# Binding a strand edge and a sheet face on a chalcone isomerase family protein

An exposed β-strand offers backbone hydrogen bonds, while the surface beside it presents a mixture of greasy and charged side chains. How can one small protein satisfy both? Here a 64-residue minibinder meets that problem on a chalcone isomerase family protein from Pseudoalteromonas.

Target sequence: MTYLFWDVYDASLYAPQGVYSQDQPFVLALRYLRELDGKEIAKRSLKEIEKQGITNSSQGERWLAEMEKIFPNVSKGTMLFGVRTPEGTTQFYQDKKLIGEVKDSEFTTRFFNIWLGEKTSEPAMRTELLGLK

Starting binder: MKRRFRLVIPTEDGDIYGEFEYDEDDPDYLKVEFGDPEDFPDYEDDENVEYMNRIGAARRRIKI

Predicted structure:
Amino acid sequence: MTYLFWDVYDASLYAPQGVYSQDQPFVLALRYLRELDGKEIAKRSLKEIEKQGITNSSQGERWLAEMEKIFPNVSKGTMLFGVRTPEGTTQFYQDKKLIGEVKDSEFTTRFFNIWLGEKTSEPAMRTELLGLK
Amino acid sequence: MKRRFRLVIPTEDGDIYGEFEYDEDDPDYLKVEFGDPEDFPDYEDDENVEYMNRIGAARRRIKI
């Protein structure tokens, strides 16, 4: 019952000397495989953040507004990079261009935990991204 | 102390290079750059090149 899927993106995780820690810098690289609206990506991201735990309404509204302002519409081949900075902020790059930054440490933790947290809705992806097998 | 890392992301159209440099003693010091391999200086004179290595990769799919 698994032959009915659409491919959305390929993801790769990069970290200093190949060692992931949420307290250290890292880069999550996404190569999109289909067209998606940037506002839909933002709404989906907030939904995944909310599944991890309590998000008050004003915090959620701010995070959604930030992501809607930053996230582009994507198509096949679009590269987006999420960078966890040493200060614990999130920088977003499209190809080689910085397209925005969210200077909020809680956002940064919750955003990358969409893929890397124990409460991810995609545990098989987390296993592959972290090399846990 | 400054920490500098090279990053290489392979793509179908060639590699994307990146550099990531920060200073453990200066939180305002941060350099992040992505570009083509030609855009980056040669590290031949620097014996302490470190890398952001790839840990893993996965494909996101949506059930229809």

The binder's fourth strand and tail pair with the target backbone between L4 and Q17, and its first three strands cover a surface including target Y14, F81 and Y93. All structures are predicted, and every verdict on binding is computed from them rather than measured. Each mutant is made from, and compared with, the best design so far, called the incumbent.

## F5L, F34M, M52R and R61Q

What happens when two rings go, one arginine leaves and another arrives? Computed binding goes down sharply. L5 reaches more of the target, but M34 loses target V83. R52 abandons methionine's contacts with target Y14, A15 and P16, and Q61 turns a salt bridge with target D7 into a hydrogen bond. Charge probably suits position 52 poorly, though no mutation is isolated.

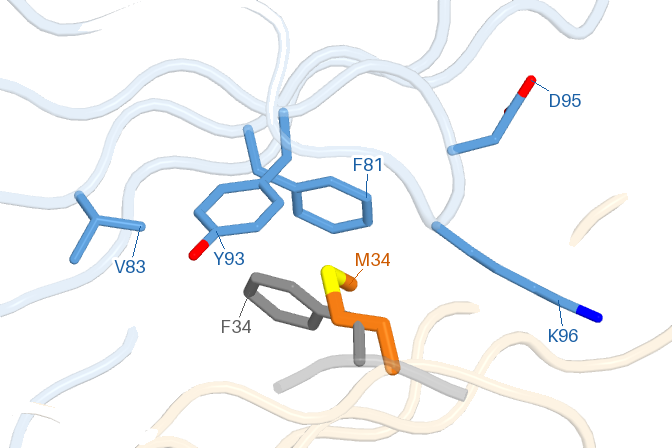
F34M near target F81, V83, Y93 and K96, with the old side chain gray, the new one orange and target residues blue. Throughout, dashed lines are the polar contacts of just the one model drawn; only those that persist from model to model count as bonds in the text.

## I9L, N53K and K63R

Do a leucine in strand 1 and two basic replacements in strand 4 matter? The predicted effect is strongly negative. L9 still meets target Y14 and F81, K53 keeps the backbone bond to target A15, and R63 adds target Y3. Binder F20 trades target P86 for V27, but such modest shifts do not explain the drop.

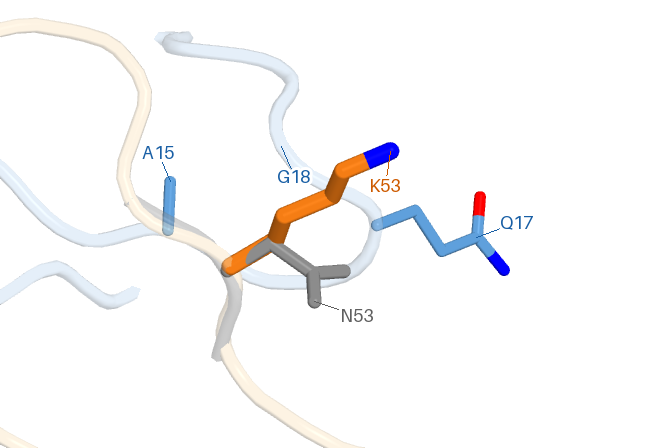
N53K beside target A15, Q17 and G18.

## L7A, F34Q and N53S

How do three smaller side chains fare? This mutant underperforms badly in silico. A7 cannot reach target Y14 and V27 as leucine does, and Q34 gives up target F81, V83 and Y93, keeping only K96. S53 retains its backbone bond but leaves target Q17. Lost hydrophobic burial is the likeliest cause.

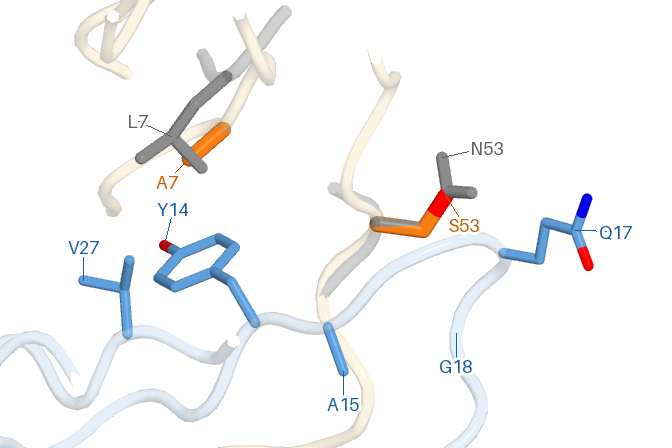
N53S and L7A with target Y14, A15, Q17 and V27.

## F5S, L30I and N53L

What if position 5 turns polar, position 53 turns greasy and position 30 changes its branching? By the model, the mutant is far less likely to bind. S5 loses the ring's contact with target P16, while I30 and L53 keep their predecessors' partners. Elsewhere, binder Y22, F34 and E50 lose target P25, V83 and Q17 respectively, suggesting a disturbance that spreads.

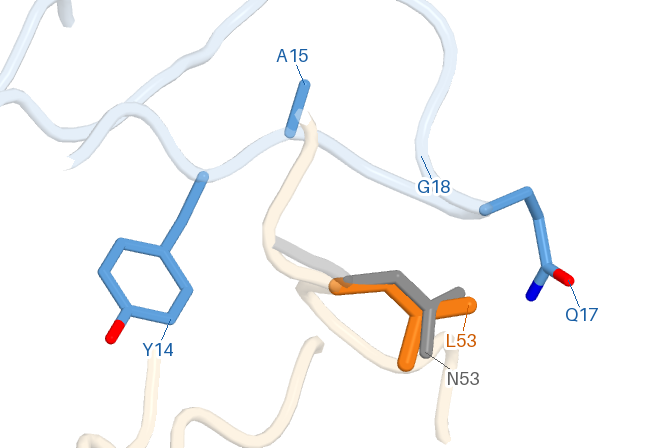
N53L among target Y14, A15, Q17 and G18.

## P10V, R54D and R61E

Can acids stand in for two arginines, alongside a new valine? Computed binding goes down. E61 replaces the salt bridge to target D7 with a close approach of negative charges, a plausible penalty. D54 keeps target Y14 but loses S12. Position 10 only grazes target Y14 with either side chain.

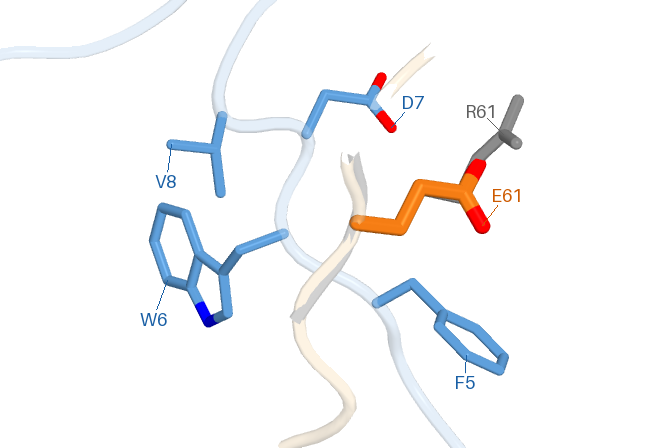
R61E beside target F5, W6, D7 and V8.

## G56H, A57Q, R60W and I62W

What does extra bulk along strand 4 do? The predicted effect is negative. W60 reaches target E48, I114 and W115, W62 adds target L36 and R44, and Q57 hydrogen-bonds to target S12. However, H56 loses glycine's backbone bond to target L129, and W60 forfeits the salt bridge to target E122. The added surface may not repay those losses.

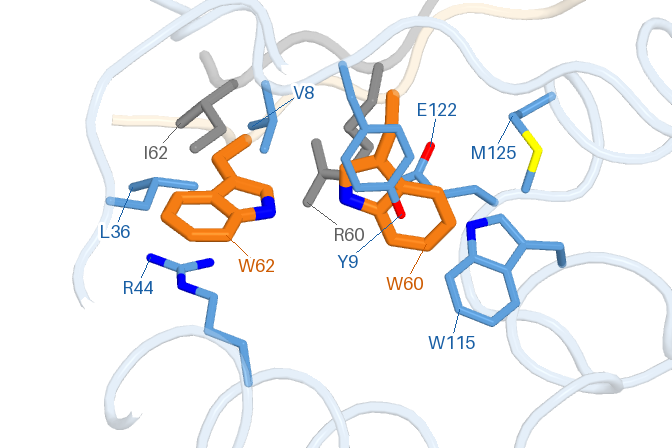
R60W and I62W among target V8, Y9, L36, R44, W115 and E122.

## F20M, L30F and P37K

Suppose a phenylalanine leaves strand 2, another enters strand 3, and a loop gains lysine? This mutant outperforms the start in silico and becomes the incumbent, carrying all three mutations forward. F30 keeps leucine's contacts with target T85 and P86 and adds V83. M20 only brushes the target, where F20 rests against target P25, V83 and P86. Position 37 makes no lasting contact either way. A ring may cover this nonpolar patch better from position 30, but the credit belongs to the set.

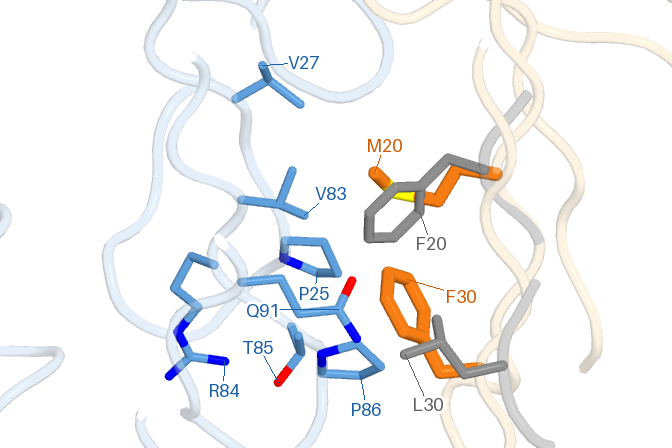
L30F and F20M near target P25, V27, V83, T85 and P86.

## I9V, I16N, V32W and R61Y

How does the new incumbent take losing two isoleucines and gaining two aromatics? Computed binding falls steeply. W32 extends beyond target Y93 to V27 and V83, while binder F34 loses that V83 contact. V9 drops target A29, N16 drops target D95, and Y61 cannot form the salt bridge to target D7. Crowding and the missing charge pair could both contribute.

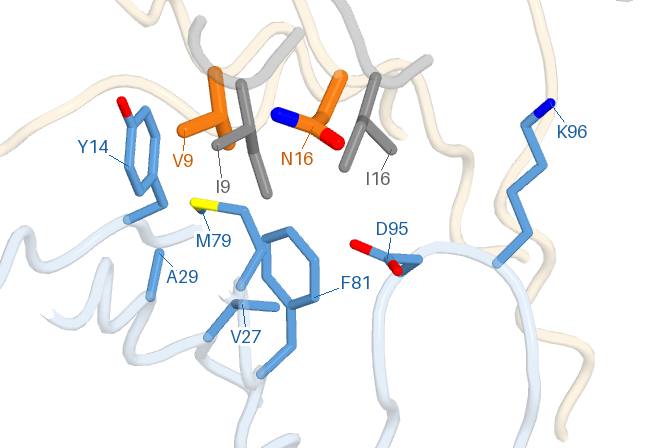
I9V and I16N with target Y14, A29, F81 and D95.

## M20F, D28N and M52V

What follows from restoring F20, neutralizing a loop acid and shortening position 52? The mutant is much less likely to bind, by the model. F20 now finds no stable partner, and N28 removes a like-charge pairing with target E87. V52 loses target Y14 and F26, and neighboring binder E50 and Y51 lose their hydrogen bonds to target Q17. Methionine's reach may help seat this end of the strand.

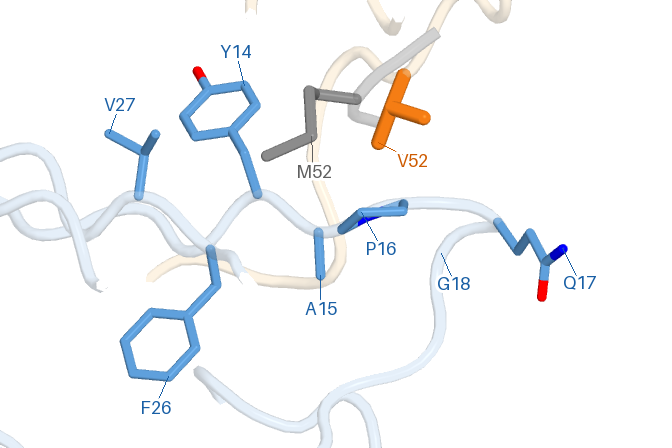
M52V beside target Y14, A15, P16, Q17 and F26.

## L7E, V8E, D28N and D36N

Can negative charge move from the loops into strand 1? The predicted effect is large and negative. E7 replaces a light touch on target V27 with contact against target Y14, perhaps at a cost in desolvation. Position 8 stays marginal. N28 again removes an acid near target E87, but N36 surrenders the salt bridge to target K96.

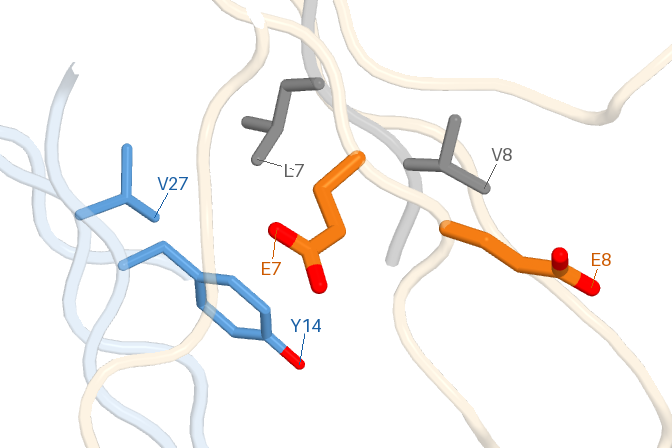
L7E and V8E near target Y14 and V27.

## R3K, L7I, F34T and A57I

What about three β-branched residues and a lysine? The mutant underperforms in silico. I7 settles against target Y14 and V27, but K3 loses a faint contact and I57 only skims target S12, where alanine sits closely. T34 gains a hydrogen bond to the backbone of target K96 while losing F81 and V83. That bond seems a poor exchange for a ring's coverage.

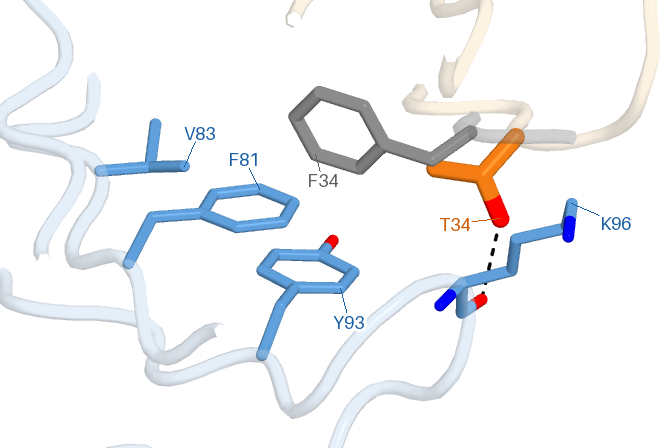
F34T with target F81, V83, Y93 and K96.

## Y22W, D28N, V32L and R54V

What comes of enlarging two side chains and removing two charges? Computed binding goes up, and all four mutations pass into the new incumbent. W22 adds target P16 to P25 and P86, and L32 adds target V83 to Y93, although binder F34 loses that valine. N28 removes the acid near target E87, while V54 keeps target Y14 without S12. Broad rings stack well on prolines, so improved nonpolar fit is a reasonable reading of the joint gain.

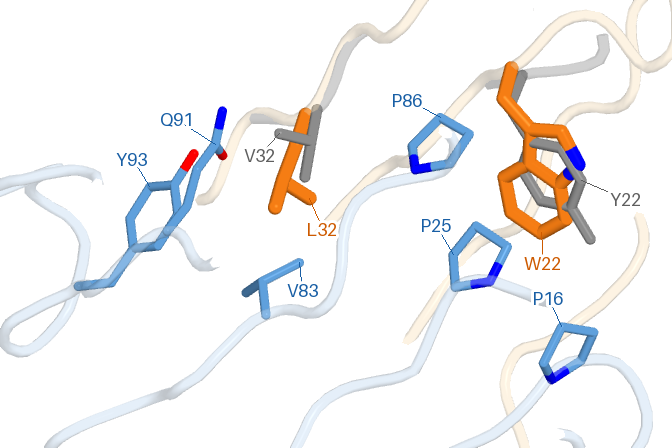
Y22W and V32L among target P16, P25, V83, P86 and Y93.

## F5E, E50D, R59K and R61N

Will an acid at position 5 and shorter polar residues on strand 4 serve? By the model, binding becomes less likely. E5 keeps target P16 and bonds to the backbone of target Q17, but D50 loses its hydrogen bond to that glutamine. K59 still pairs with target D10, yet neither it nor N61 retains a salt bridge to target D7, which probably matters.

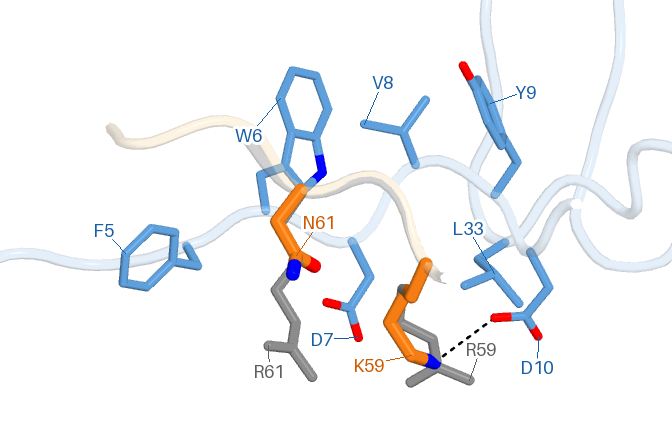
R59K and R61N near target F5, D7, D10 and L33.

## F5Y, T11S, N28R and V54Q

How does a more polar set compare? Computed binding is about level, so the incumbent stays. Y5 preserves the ring contact with target P16. R28 now lies against target E87, and Q54 hydrogen-bonds to target Y14, while S11 largely withdraws from target M79. These changes may cancel, or each may count for little.

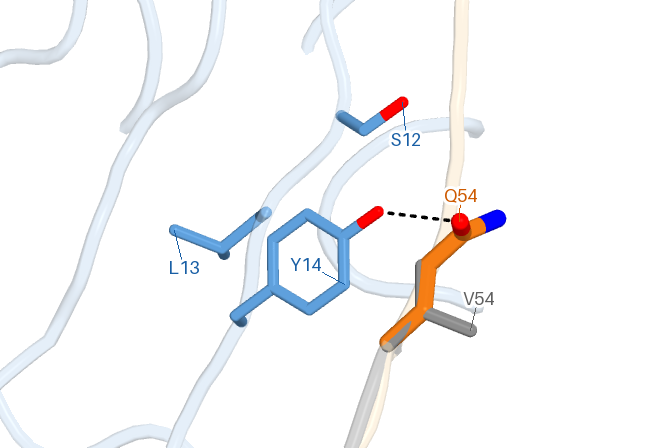
V54Q beside target S12, L13 and Y14.

## V8E, I9V and N53K

What do three previously seen mutations do together? The predicted effect is roughly neutral, and none is kept. E8 remains peripheral, V9 loses target A29 but holds Y14 and F81, and K53 preserves asparagine's contacts. Each has appeared in a much poorer mutant, which shows why a group's result cannot be assigned to every member.

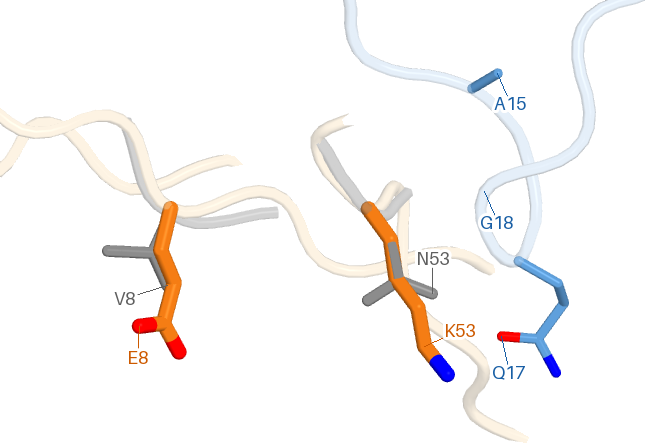
N53K and V8E, with target A15, Q17 and G18.

## I16Y, E50N and A57H

Do two polar rings and an amide shift the balance? The mutant roughly matches the incumbent in silico and is not adopted. Y16 adds target M79 and a hydrogen bond to target D95, and H57 bonds to target S12, while N50 loses the bond to target Q17. Such hydrogen bonds may gain little over those with water.

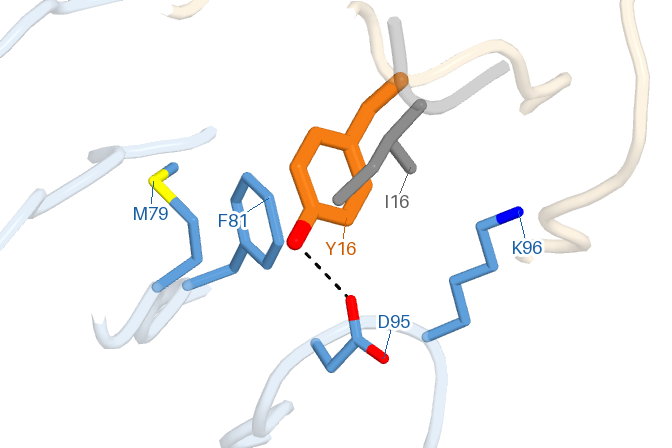
I16Y among target M79, F81, D95 and K96.

## R3K, F30M and F34Y

Can methionine and tyrosine replace the phenylalanines of strand 3, with lysine at position 3? Computed binding drops a long way. M30 loses target T85, Y34 loses target Y93, and K3 no longer grazes target Q17. Binder I16 also leaves target F81, D95 and K96 for M79, suggesting that the sheet sits differently.

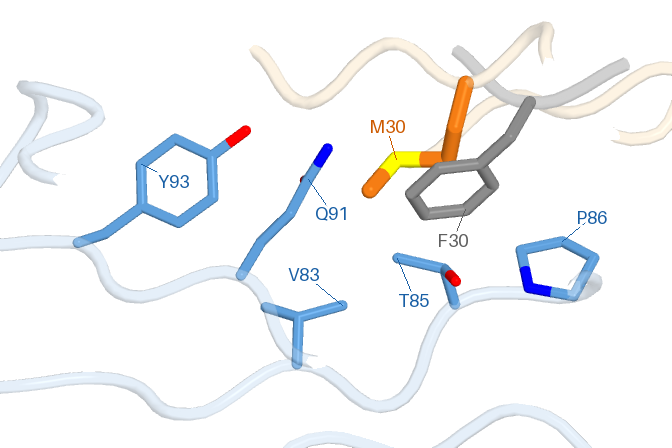
F30M near target V83, T85, P86 and Q91.

## What this target wants from a binder

The best design combines F20M, L30F and P37K with Y22W, D28N, V32L and R54V. It far outperforms the start in silico, and its interface is predicted with confidence.

Final binder: MKRRFRLVIPTEDGDIYGEMEWDEDDPNYFKLEFGDKEDFPDYEDDENVEYMNVIGAARRRIKI

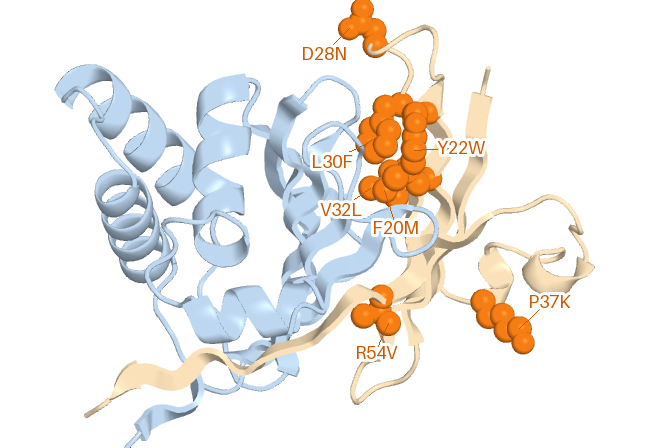
The final complex, with the target pale blue, the binder pale orange and side chains that differ from the start as orange spheres.

The predictions favor a long, backbone-paired stretch from binder position 51 to 64. Along it, they favor a long nonpolar M52 against target Y14 and P16, glycine at 56, and arginines at 59 and 61 facing target D7. Binder I55 is well embedded, though never varied.

Across the sheet, they favor hydrophobic coverage: rings at binder positions 5 and 22 against the target's prolines, phenylalanines at 30 and 34, and leucine at 32 beside target V83 and Y93.

They disfavor polar replacements at binder position 34, charge or a short side chain at 52, an acid facing target D7, and wholesale bulk along strand 4. Because the mutations come in groups, each preference remains an inference about predicted binding.